# Fitting a nanobody to the OCT domain of rice OBGC1

How does a loop grip a surface that is part oily, part polar and part bare backbone? The target, the OCT domain of the probable chloroplast GTP-binding protein OBGC1 from rice, poses this problem where its helices meet the edge of a sheet. Burying nonpolar groups pays, but any polar group taken out of water needs a new partner.

Target sequence: ERRAPMNEFEIFHDKGTNTWNVVGAGIERFVQMTNWQYSESLKRFQHALEACGVNKTLIKRGVKEGDTVVVGEMEMVWTD

Starting nanobody: QVQLVESGGGSVQAGGSLRLSCAASGSTFSIYNMGWYRQAPGKQRELVAAIESDGSIDYADFVKGRFTISRDNAKNTVYLQMNSLKPEDTAVYYCKAVYESGNSRLGDIRYWGQGTQVTVSS

Backbone model:
Amino acid sequence: ERRAPMNEFEIFHDKGTNTWNVVGAGIERFVQMTNWQYSESLKRFQHALEACGVNKTLIKRGVKEGDTVVVGEMEMVWTD
Amino acid sequence: QVQLVESGGGSVQAGGSLRLSCAASGSTFSIYNMGWYRQAPGKQRELVAAIESDGSIDYADFVKGRFTISRDNAKNTVYLQMNSLKPEDTAVYYCKAVYESGNSRLGDIRYWGQGTQVTVSS
Repeated sequence: ERRAPMNEFEIFHDKGTNTWNVVGAGIERFVQMTNWQYSESLKRFQHALEACGVNKTLIKRGVKEGDTVVVGEMEMVWTD
Repeated sequence: QVQLVESGGGSVQAGGSLRLSCAASGSTFSIYNMGWYRQAPGKQRELVAAIESDGSIDYADFVKGRFTISRDNAKNTVYLQMNSLKPEDTAVYYCKAVYESGNSRLGDIRYWGQGTQVTVSS
């Protein structure tokens, strides 16, 4: 029985706070396994989000420069 | 994950001093830019002081030499020494950690603490 892959996620947009919430069990598992004290681990996490389609989906949904993107409990900022 | 816990807030008379601390639990934060922000009721959250991972420091204009930010990477703690406090310094003070990278459209990763109240009475 396979665990949920990272590319199975949903994105919810809170227009009141202009925040994009990325939710997925695979992504949350990767967040928990990431060593946040090392820049190489953070770069790998950022690339994994792009590779699994998070960046593309955000673009399709209309994300703008400076928007907040929440992944797990992590706040990230979108830049063009 | 990095969790930020502020402490050192409280009530003081104008002209007094407080020292705020922000401890990161669970990991070191030597690669993070750290900062103190404040938010008074009905106002937007504003930068007070920042100290980058390389040690560079920036202060908001209203600080005017009254506050000093510092960091101790061995203790995973950032400090804000607040002297000559004024009633307008009354606010909730928040610690922020930011990892900045130019290599991703999700380029910044940031954390906020829960905040600590500072109240300055005239």

Every structure and binding verdict here comes from computation, and none from experiment. Residues are numbered sequentially along each chain, without antibody numbering conventions.

At the start, the binder's CDR1 loop touches the target from Trp36 to Ser39. Its CDR3 loop runs along the target's strand from Met74 to Trp78 and reaches the helix bearing Leu42 and Gln46. Each candidate carries swaps in the binder and is compared with the parent, the best design so far.

## Ser101 to Asn

What happens when CDR3's Ser101 becomes Asn? Predicted binding is stronger. Serine only grazes the target's Gln46, whereas asparagine rests against it and forms a hydrogen bond. The longer amide side chain probably closes a gap that the hydroxyl cannot. This candidate becomes the parent.

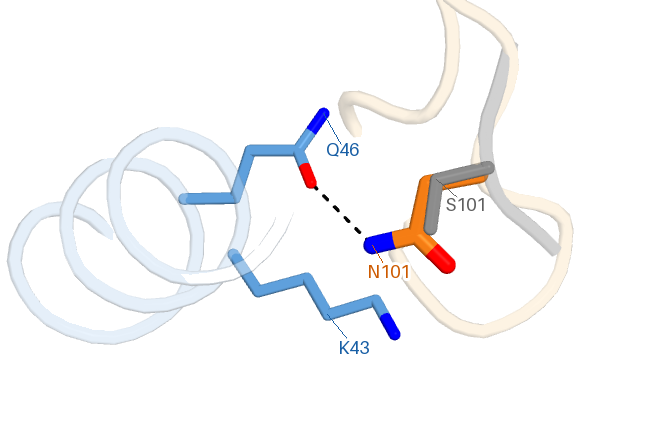
Ser101 to Asn near the target's Lys43 and Gln46, with the old side chain gray, the new one orange and target residues blue. Each close-up shows one of several predicted models, with close polar atoms joined by dashes; only those that persist from model to model count as bonds in the text.

## Arg105 to Ser and Asp108 to Pro

What follows from changing Arg105 to Ser and Asp108 to Pro in CDR3? Predicted binding is far weaker, and the parent stays. Arg105 lies against the target's Trp78 and Asp80 and pairs backbones with Thr79, while Asp108 pairs backbones with Val77. The candidate has no reliable placement on the target. Proline lacks a backbone NH and could spoil the strand pairing, but the swaps cannot be judged separately.

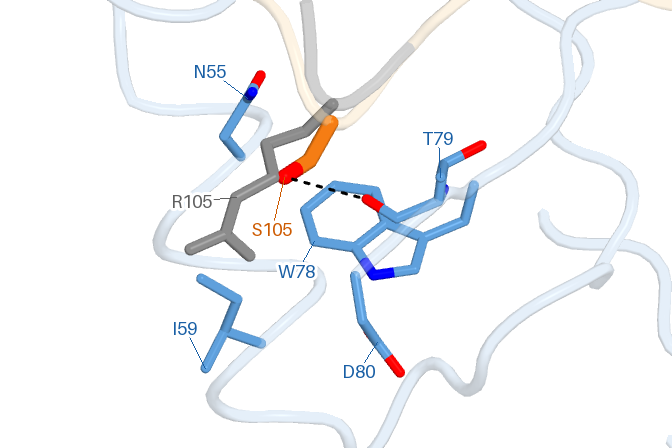
Arg105 to Ser, with the target's Trp78, Thr79 and Asp80.

## Tyr99 to Lys

How does Lys fare in place of CDR3's Tyr99? It makes predicted binding much weaker and is dropped. The tyrosine rests on the target's Ser39 and Leu42, and with lysine no dependable complex emerges. A flexible, charged chain is probably a poor replacement for a broad ring against leucine.

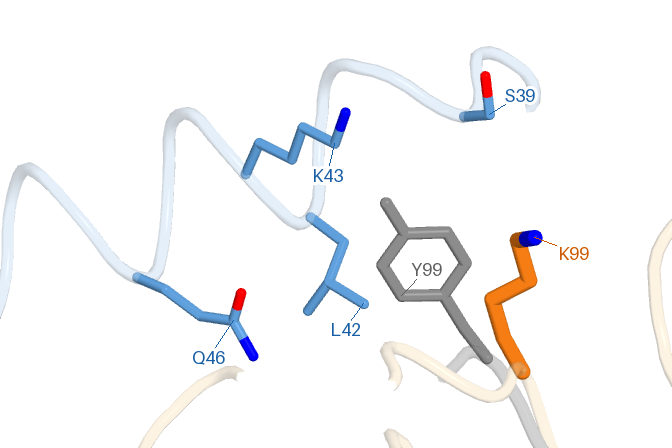
Tyr99 to Lys beside the target's Ser39, Leu42, Lys43 and Gln46.

## Tyr111 to Asn

And Tyr111 to Asn, at the end of CDR3? Predicted binding hardly moves, so the parent is retained. Asparagine only brushes the target's Met74, where tyrosine packs, and the binder's Gln1 loses contact with the target's Trp36. These contacts appear to contribute little.

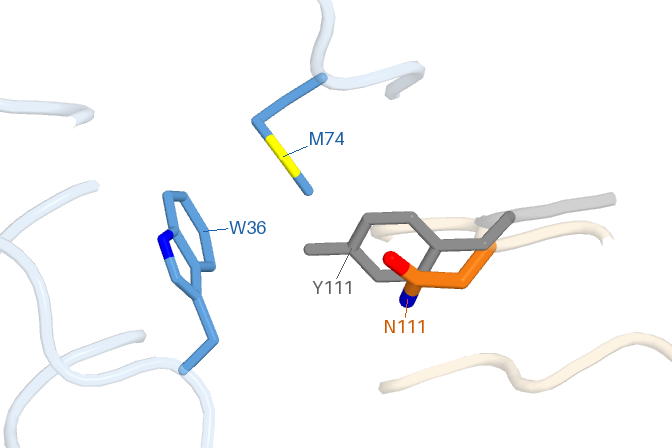
Tyr111 to Asn near the target's Trp36 and Met74.

## Ile109 to Lys

What does swapping CDR3's Ile109 for Lys do? Predicted binding becomes far weaker, and the swap is discarded. Isoleucine nestles among the target's Trp36, Leu42, Gln46 and Met76, while the lysine candidate cannot be placed with confidence. Burying a charge in this largely nonpolar patch is the likely cost.

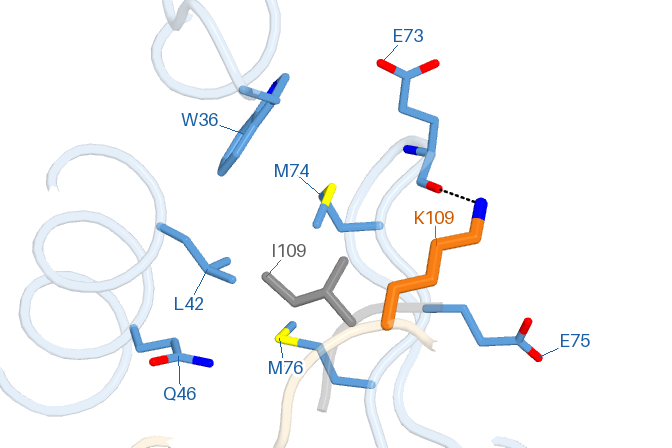
Ile109 to Lys, with the target's Trp36, Leu42, Gln46 and Met76.

## Tyr99 to Gln

What about Gln at position 99? Predicted binding is much weaker, leaving the parent in place. Tyrosine's packing on the target's Ser39 and Leu42 gives way to an uncertain binding arrangement. Because glutamine is neutral, charge alone cannot explain the results here, and loss of the ring is the likelier common cause.

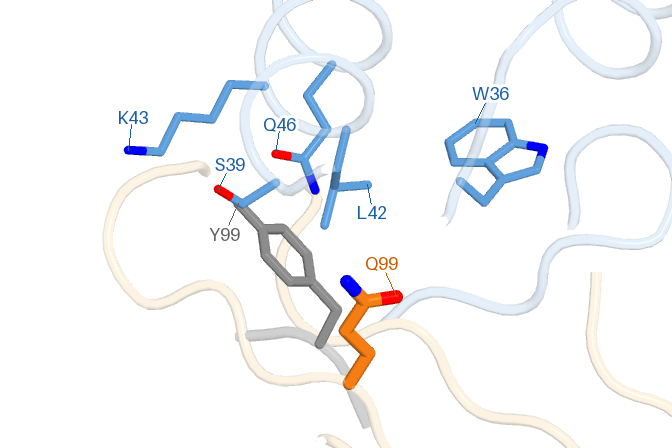
Tyr99 to Gln near the target's Ser39, Leu42 and Gln46.

## Tyr99 to Arg and Ile109 to Leu

How do Tyr99 to Arg and Ile109 to Leu perform together? The pair gives far weaker predicted binding and is set aside. The original residues both touch the target's Leu42, and the candidate finds no convincing fit. Losing tyrosine could suffice, so this tells us little about leucine at 109.

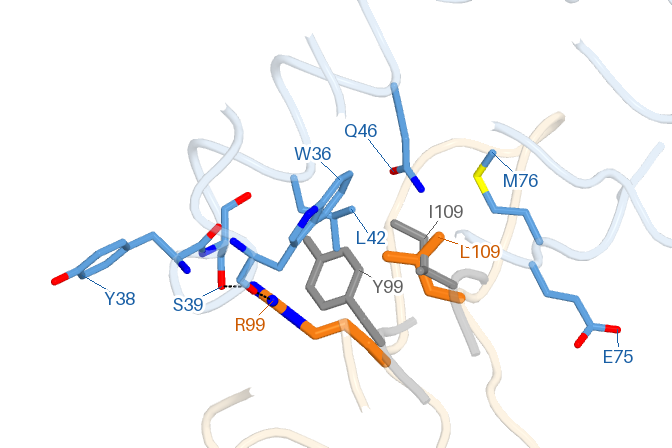
Tyr99 to Arg and Ile109 to Leu around the target's Trp36, Ser39, Leu42 and Met76.

## Ile31 to Glu and Asp108 to Gly

What comes of Ile31 to Glu in CDR1 with Asp108 to Gly in CDR3? Predicted binding is weaker, and neither swap is kept. Isoleucine packs against the target's Tyr38 and Ser39, whereas glutamate just skims Ser39. Glycine preserves the backbone pairing with the target's Val77 but loses the packing there.

Elsewhere, the binder's Tyr32 loses its hydrogen bond to the target's Trp36, and the binder's Gly107 and Ile109 lose contact with the target's Gln46. Either swap could be loosening the interface.

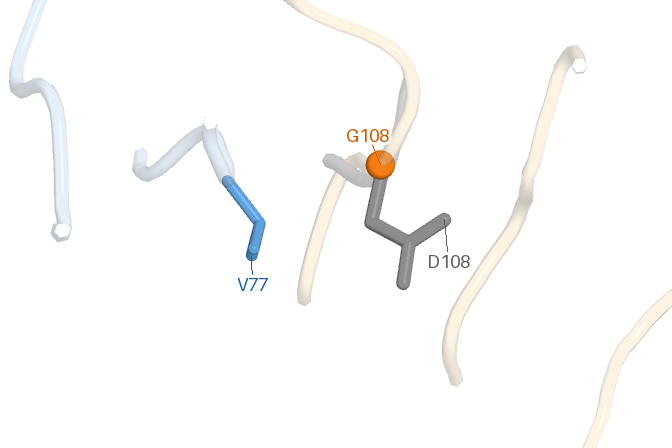
Asp108 to Gly beside the target's Val77.

## Arg105 to Gln

What if Arg105 becomes Gln? Predicted binding is about the same, and the parent stands. Glutamine keeps the packing on the target's Trp78 and the backbone bond with Thr79, giving up only the contact with Asp80. The positive charge therefore seems dispensable.

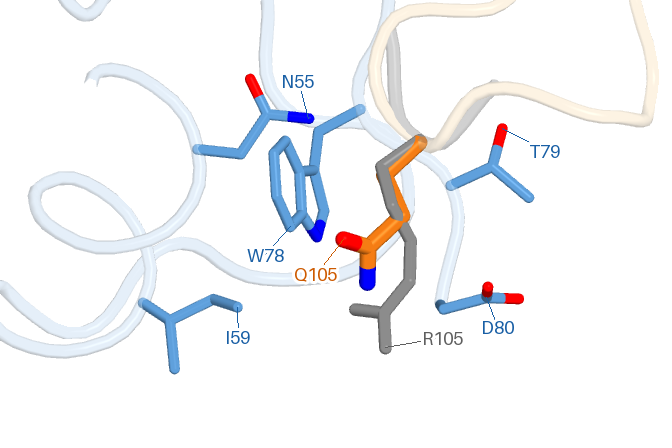
Arg105 to Gln near the target's Trp78, Thr79 and Asp80.

## Leu106 to Asp

How does the design respond when CDR3's Leu106 becomes Asp? With far weaker predicted binding, so leucine stays. Leucine sits among the target's Val69, Met76 and Trp78, with its backbone hydrogen-bonded to Gln46. The aspartate candidate has no trustworthy bound position, probably because this oily pocket offers a carboxylate little in exchange for water.

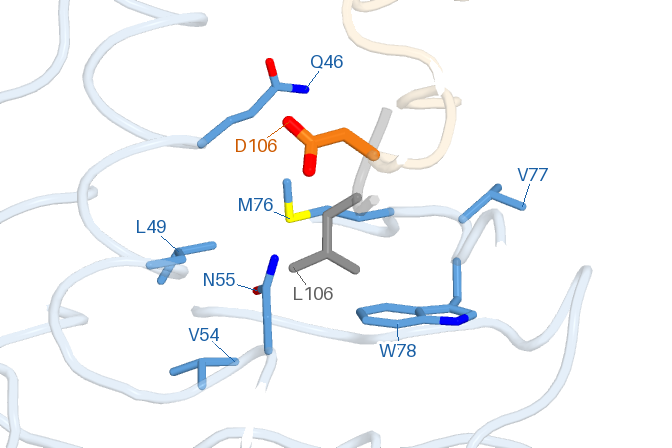
Leu106 to Asp, laid onto the parent's pose, with the target's Gln46, Leu49, Met76 and Trp78.

## Arg105 to Pro

What is the effect of Pro in place of Arg105? Predicted binding is weaker, and the swap is dropped. Proline retains the packing on the target's Trp78 and the backbone bond with Thr79, and the binder's Ser104 gains a bond to Thr79. Contact with the target's Asp80 disappears, but glutamine loses that harmlessly. The contacts leave the decline unexplained, though proline's rigidity may strain the loop.

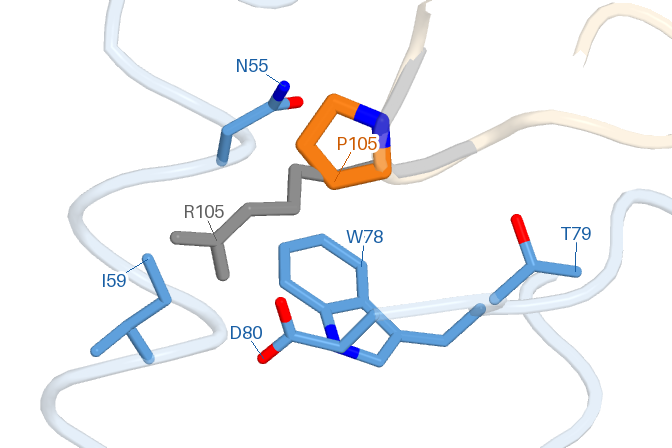
Arg105 to Pro beside the target's Trp78, Thr79 and Asp80.

## Ser104 to Ala and Leu106 to Phe

Where do Ser104 to Ala and Leu106 to Phe take the design? To much weaker predicted binding, so the parent continues. Ser104 touches the target's Gln46 and Leu106 fills the pocket by Met76 and Trp78, but the candidate settles into no credible complex. Phenylalanine may be too bulky, although the loss of serine could also matter.

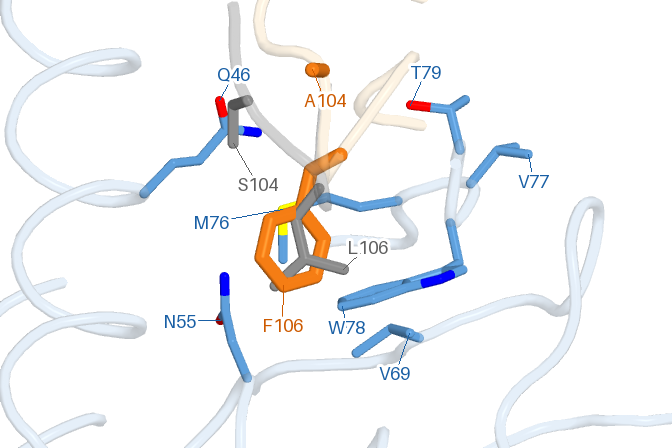
Ser104 to Ala and Leu106 to Phe, with the target's Gln46, Val69, Met76 and Trp78.

## Asp108 to Glu

What changes when Asp108 lengthens to Glu? Predicted binding is stronger, and this candidate is the new parent. Both residues pack on the target's Val77 and pair with its backbone. The binder's Gln1 loses contact with the target's Trp36, and the binder's Gly107 loses its bond to the target's Gln46, so the contacts do not explain the gain. Glutamate's generally better fit to strand geometry is one possibility.

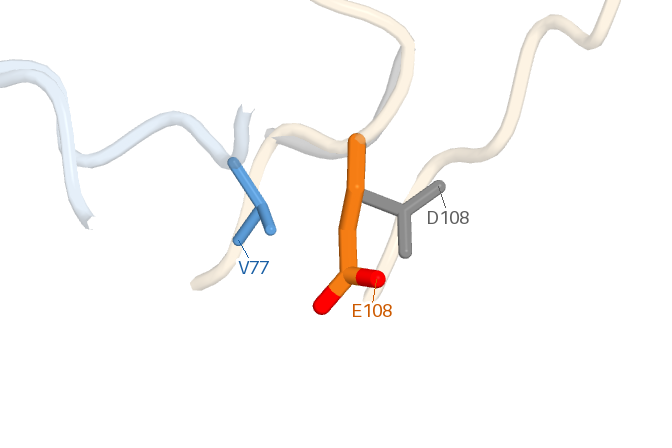
Asp108 to Glu beside the target's Val77.

## Tyr32 to Arg

What results from turning CDR1's Tyr32 into Arg? Far weaker predicted binding, and the parent is unchanged. Tyrosine hydrogen-bonds to the backbone of the target's Trp36, while arginine makes no lasting contact. The binder's Thr28 and Phe29 gain contacts along the target's Gln37 to Ser39, but its Ile31 leaves Ser39 and its Tyr99 leaves Ser39 and Leu42. Tyr32 thus appears to help position both loops.

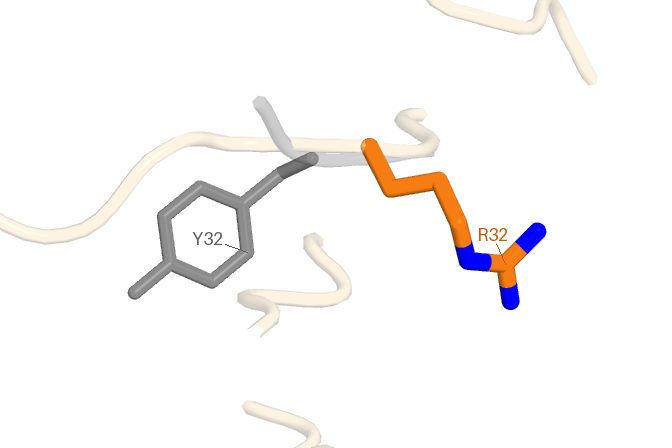
Tyr32 to Arg, with the old binder laid onto the new pose and no target residue close enough to draw.

## Asn101 to Asp and Arg110 to Ser

What do Asn101 to Asp and Arg110 to Ser do in CDR3? Predicted binding is essentially unchanged, and the parent remains. Aspartate loses the hydrogen bond to the target's Gln46, only grazing it and Lys43. Serine gives up arginine's salt bridge with the target's Glu75, hydrogen bond to Thr68 and packing on Glu75 and Val77. It keeps the backbone pairing with Glu75 and adds a bond to that backbone.

Gains elsewhere, including the binder's Val2 and Tyr32 against the target's Trp36, may offset these losses and others at the target's Leu49 and Val77.

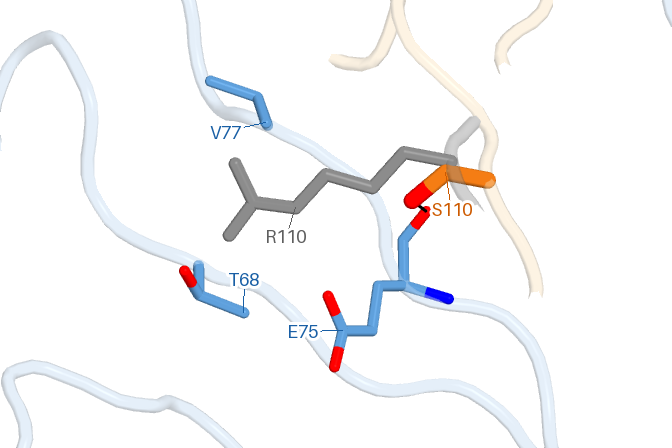
Arg110 to Ser with the target's Thr68, Glu75 and Val77.

## Gly102 to Arg and Arg110 to Leu

And Gly102 to Arg with Arg110 to Leu, both in CDR3? Together they make predicted binding stronger and pass into the parent. Position 102 has no persistent target contact before or after. Leucine keeps the backbone pairing and packing with the target's Glu75, but loses the salt bridge and the contacts with Thr68 and Val77. No new contact explains the gain, and neither swap can claim it alone.

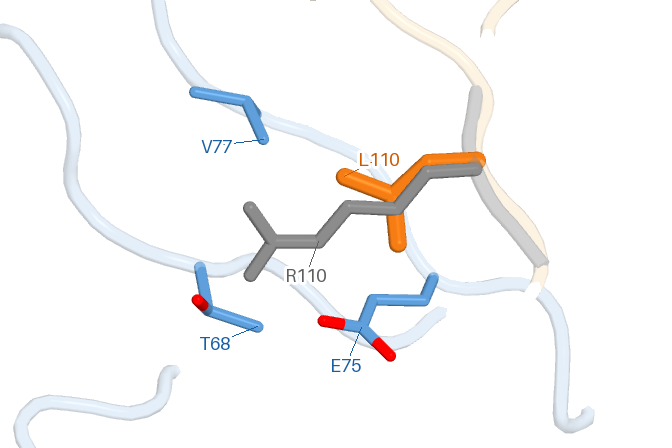
Arg110 to Leu with the target's Thr68, Glu75 and Val77.

## Leu106 to Ile

What happens when Leu106 becomes its isomer, Ile? Predicted binding is weaker, so the parent keeps leucine. Isoleucine preserves the backbone bond to the target's Gln46 and the packing on Val69, Met76 and Trp78, but trades Leu49 for Asn55. The binder's Arg105 also gains a bond to the target's Thr79. Branching nearer the backbone probably fits this pocket less well.

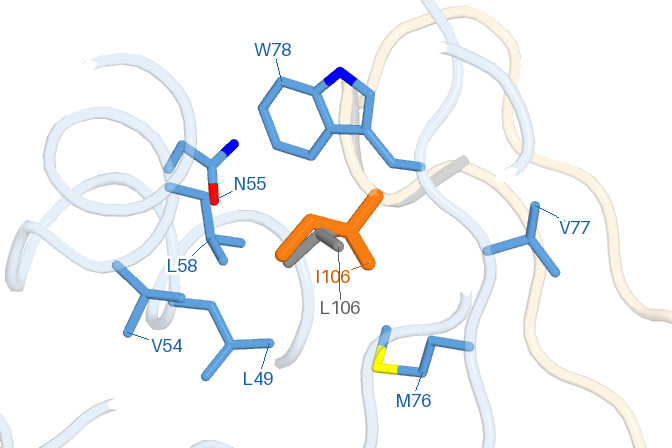
Leu106 to Ile among the target's Leu49, Asn55, Met76 and Trp78.

## What this target wants from a binder

The best design carries Ser101 to Asn, Gly102 to Arg, Asp108 to Glu and Arg110 to Leu. Its predicted binding is far stronger than at the start, and its modelled interface is moderately confident.

Final nanobody: QVQLVESGGGSVQAGGSLRLSCAASGSTFSIYNMGWYRQAPGKQRELVAAIESDGSIDYADFVKGRFTISRDNAKNTVYLQMNSLKPEDTAVYYCKAVYENRNSRLGEILYWGQGTQVTVSS

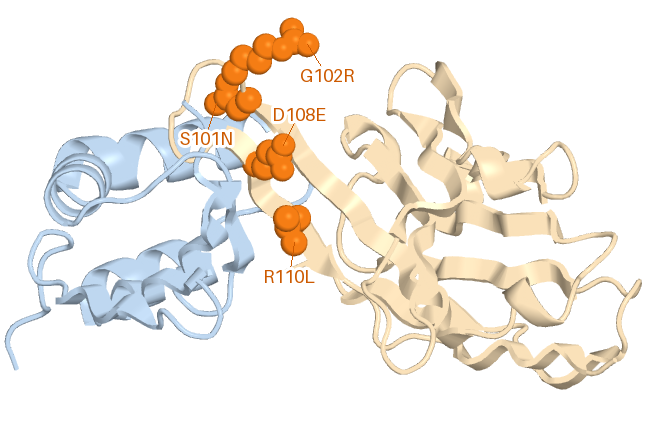
The final complex, with the target pale blue, the binder pale orange and changed side chains as orange spheres.

The predictions favor a CDR3 that pairs with the backbone of the target's Glu75, Val77 and Thr79 while anchoring nonpolar side chains beside that strand. They favor leucine at binder position 106, in the pocket of Leu49, Val69, Met76 and Trp78, and isoleucine at 109, against Trp36, Leu42 and Met76. The binder's Tyr99 is best kept over the target's Ser39 and Leu42, and its Tyr32 at the backbone of Trp36.

Around these anchors, the predictions prefer asparagine at 101, facing the target's Gln46, and glutamate at 108. Arg102 and Leu110 are supported only as a pair. Position 105 tolerates glutamine and 111 tolerates asparagine, and the salt bridge to the target's Glu75 appears optional. The swaps to avoid are those that put a charge at 106 or 109, remove the tyrosine at 32 or 99, reshape Leu106, or place proline at 105.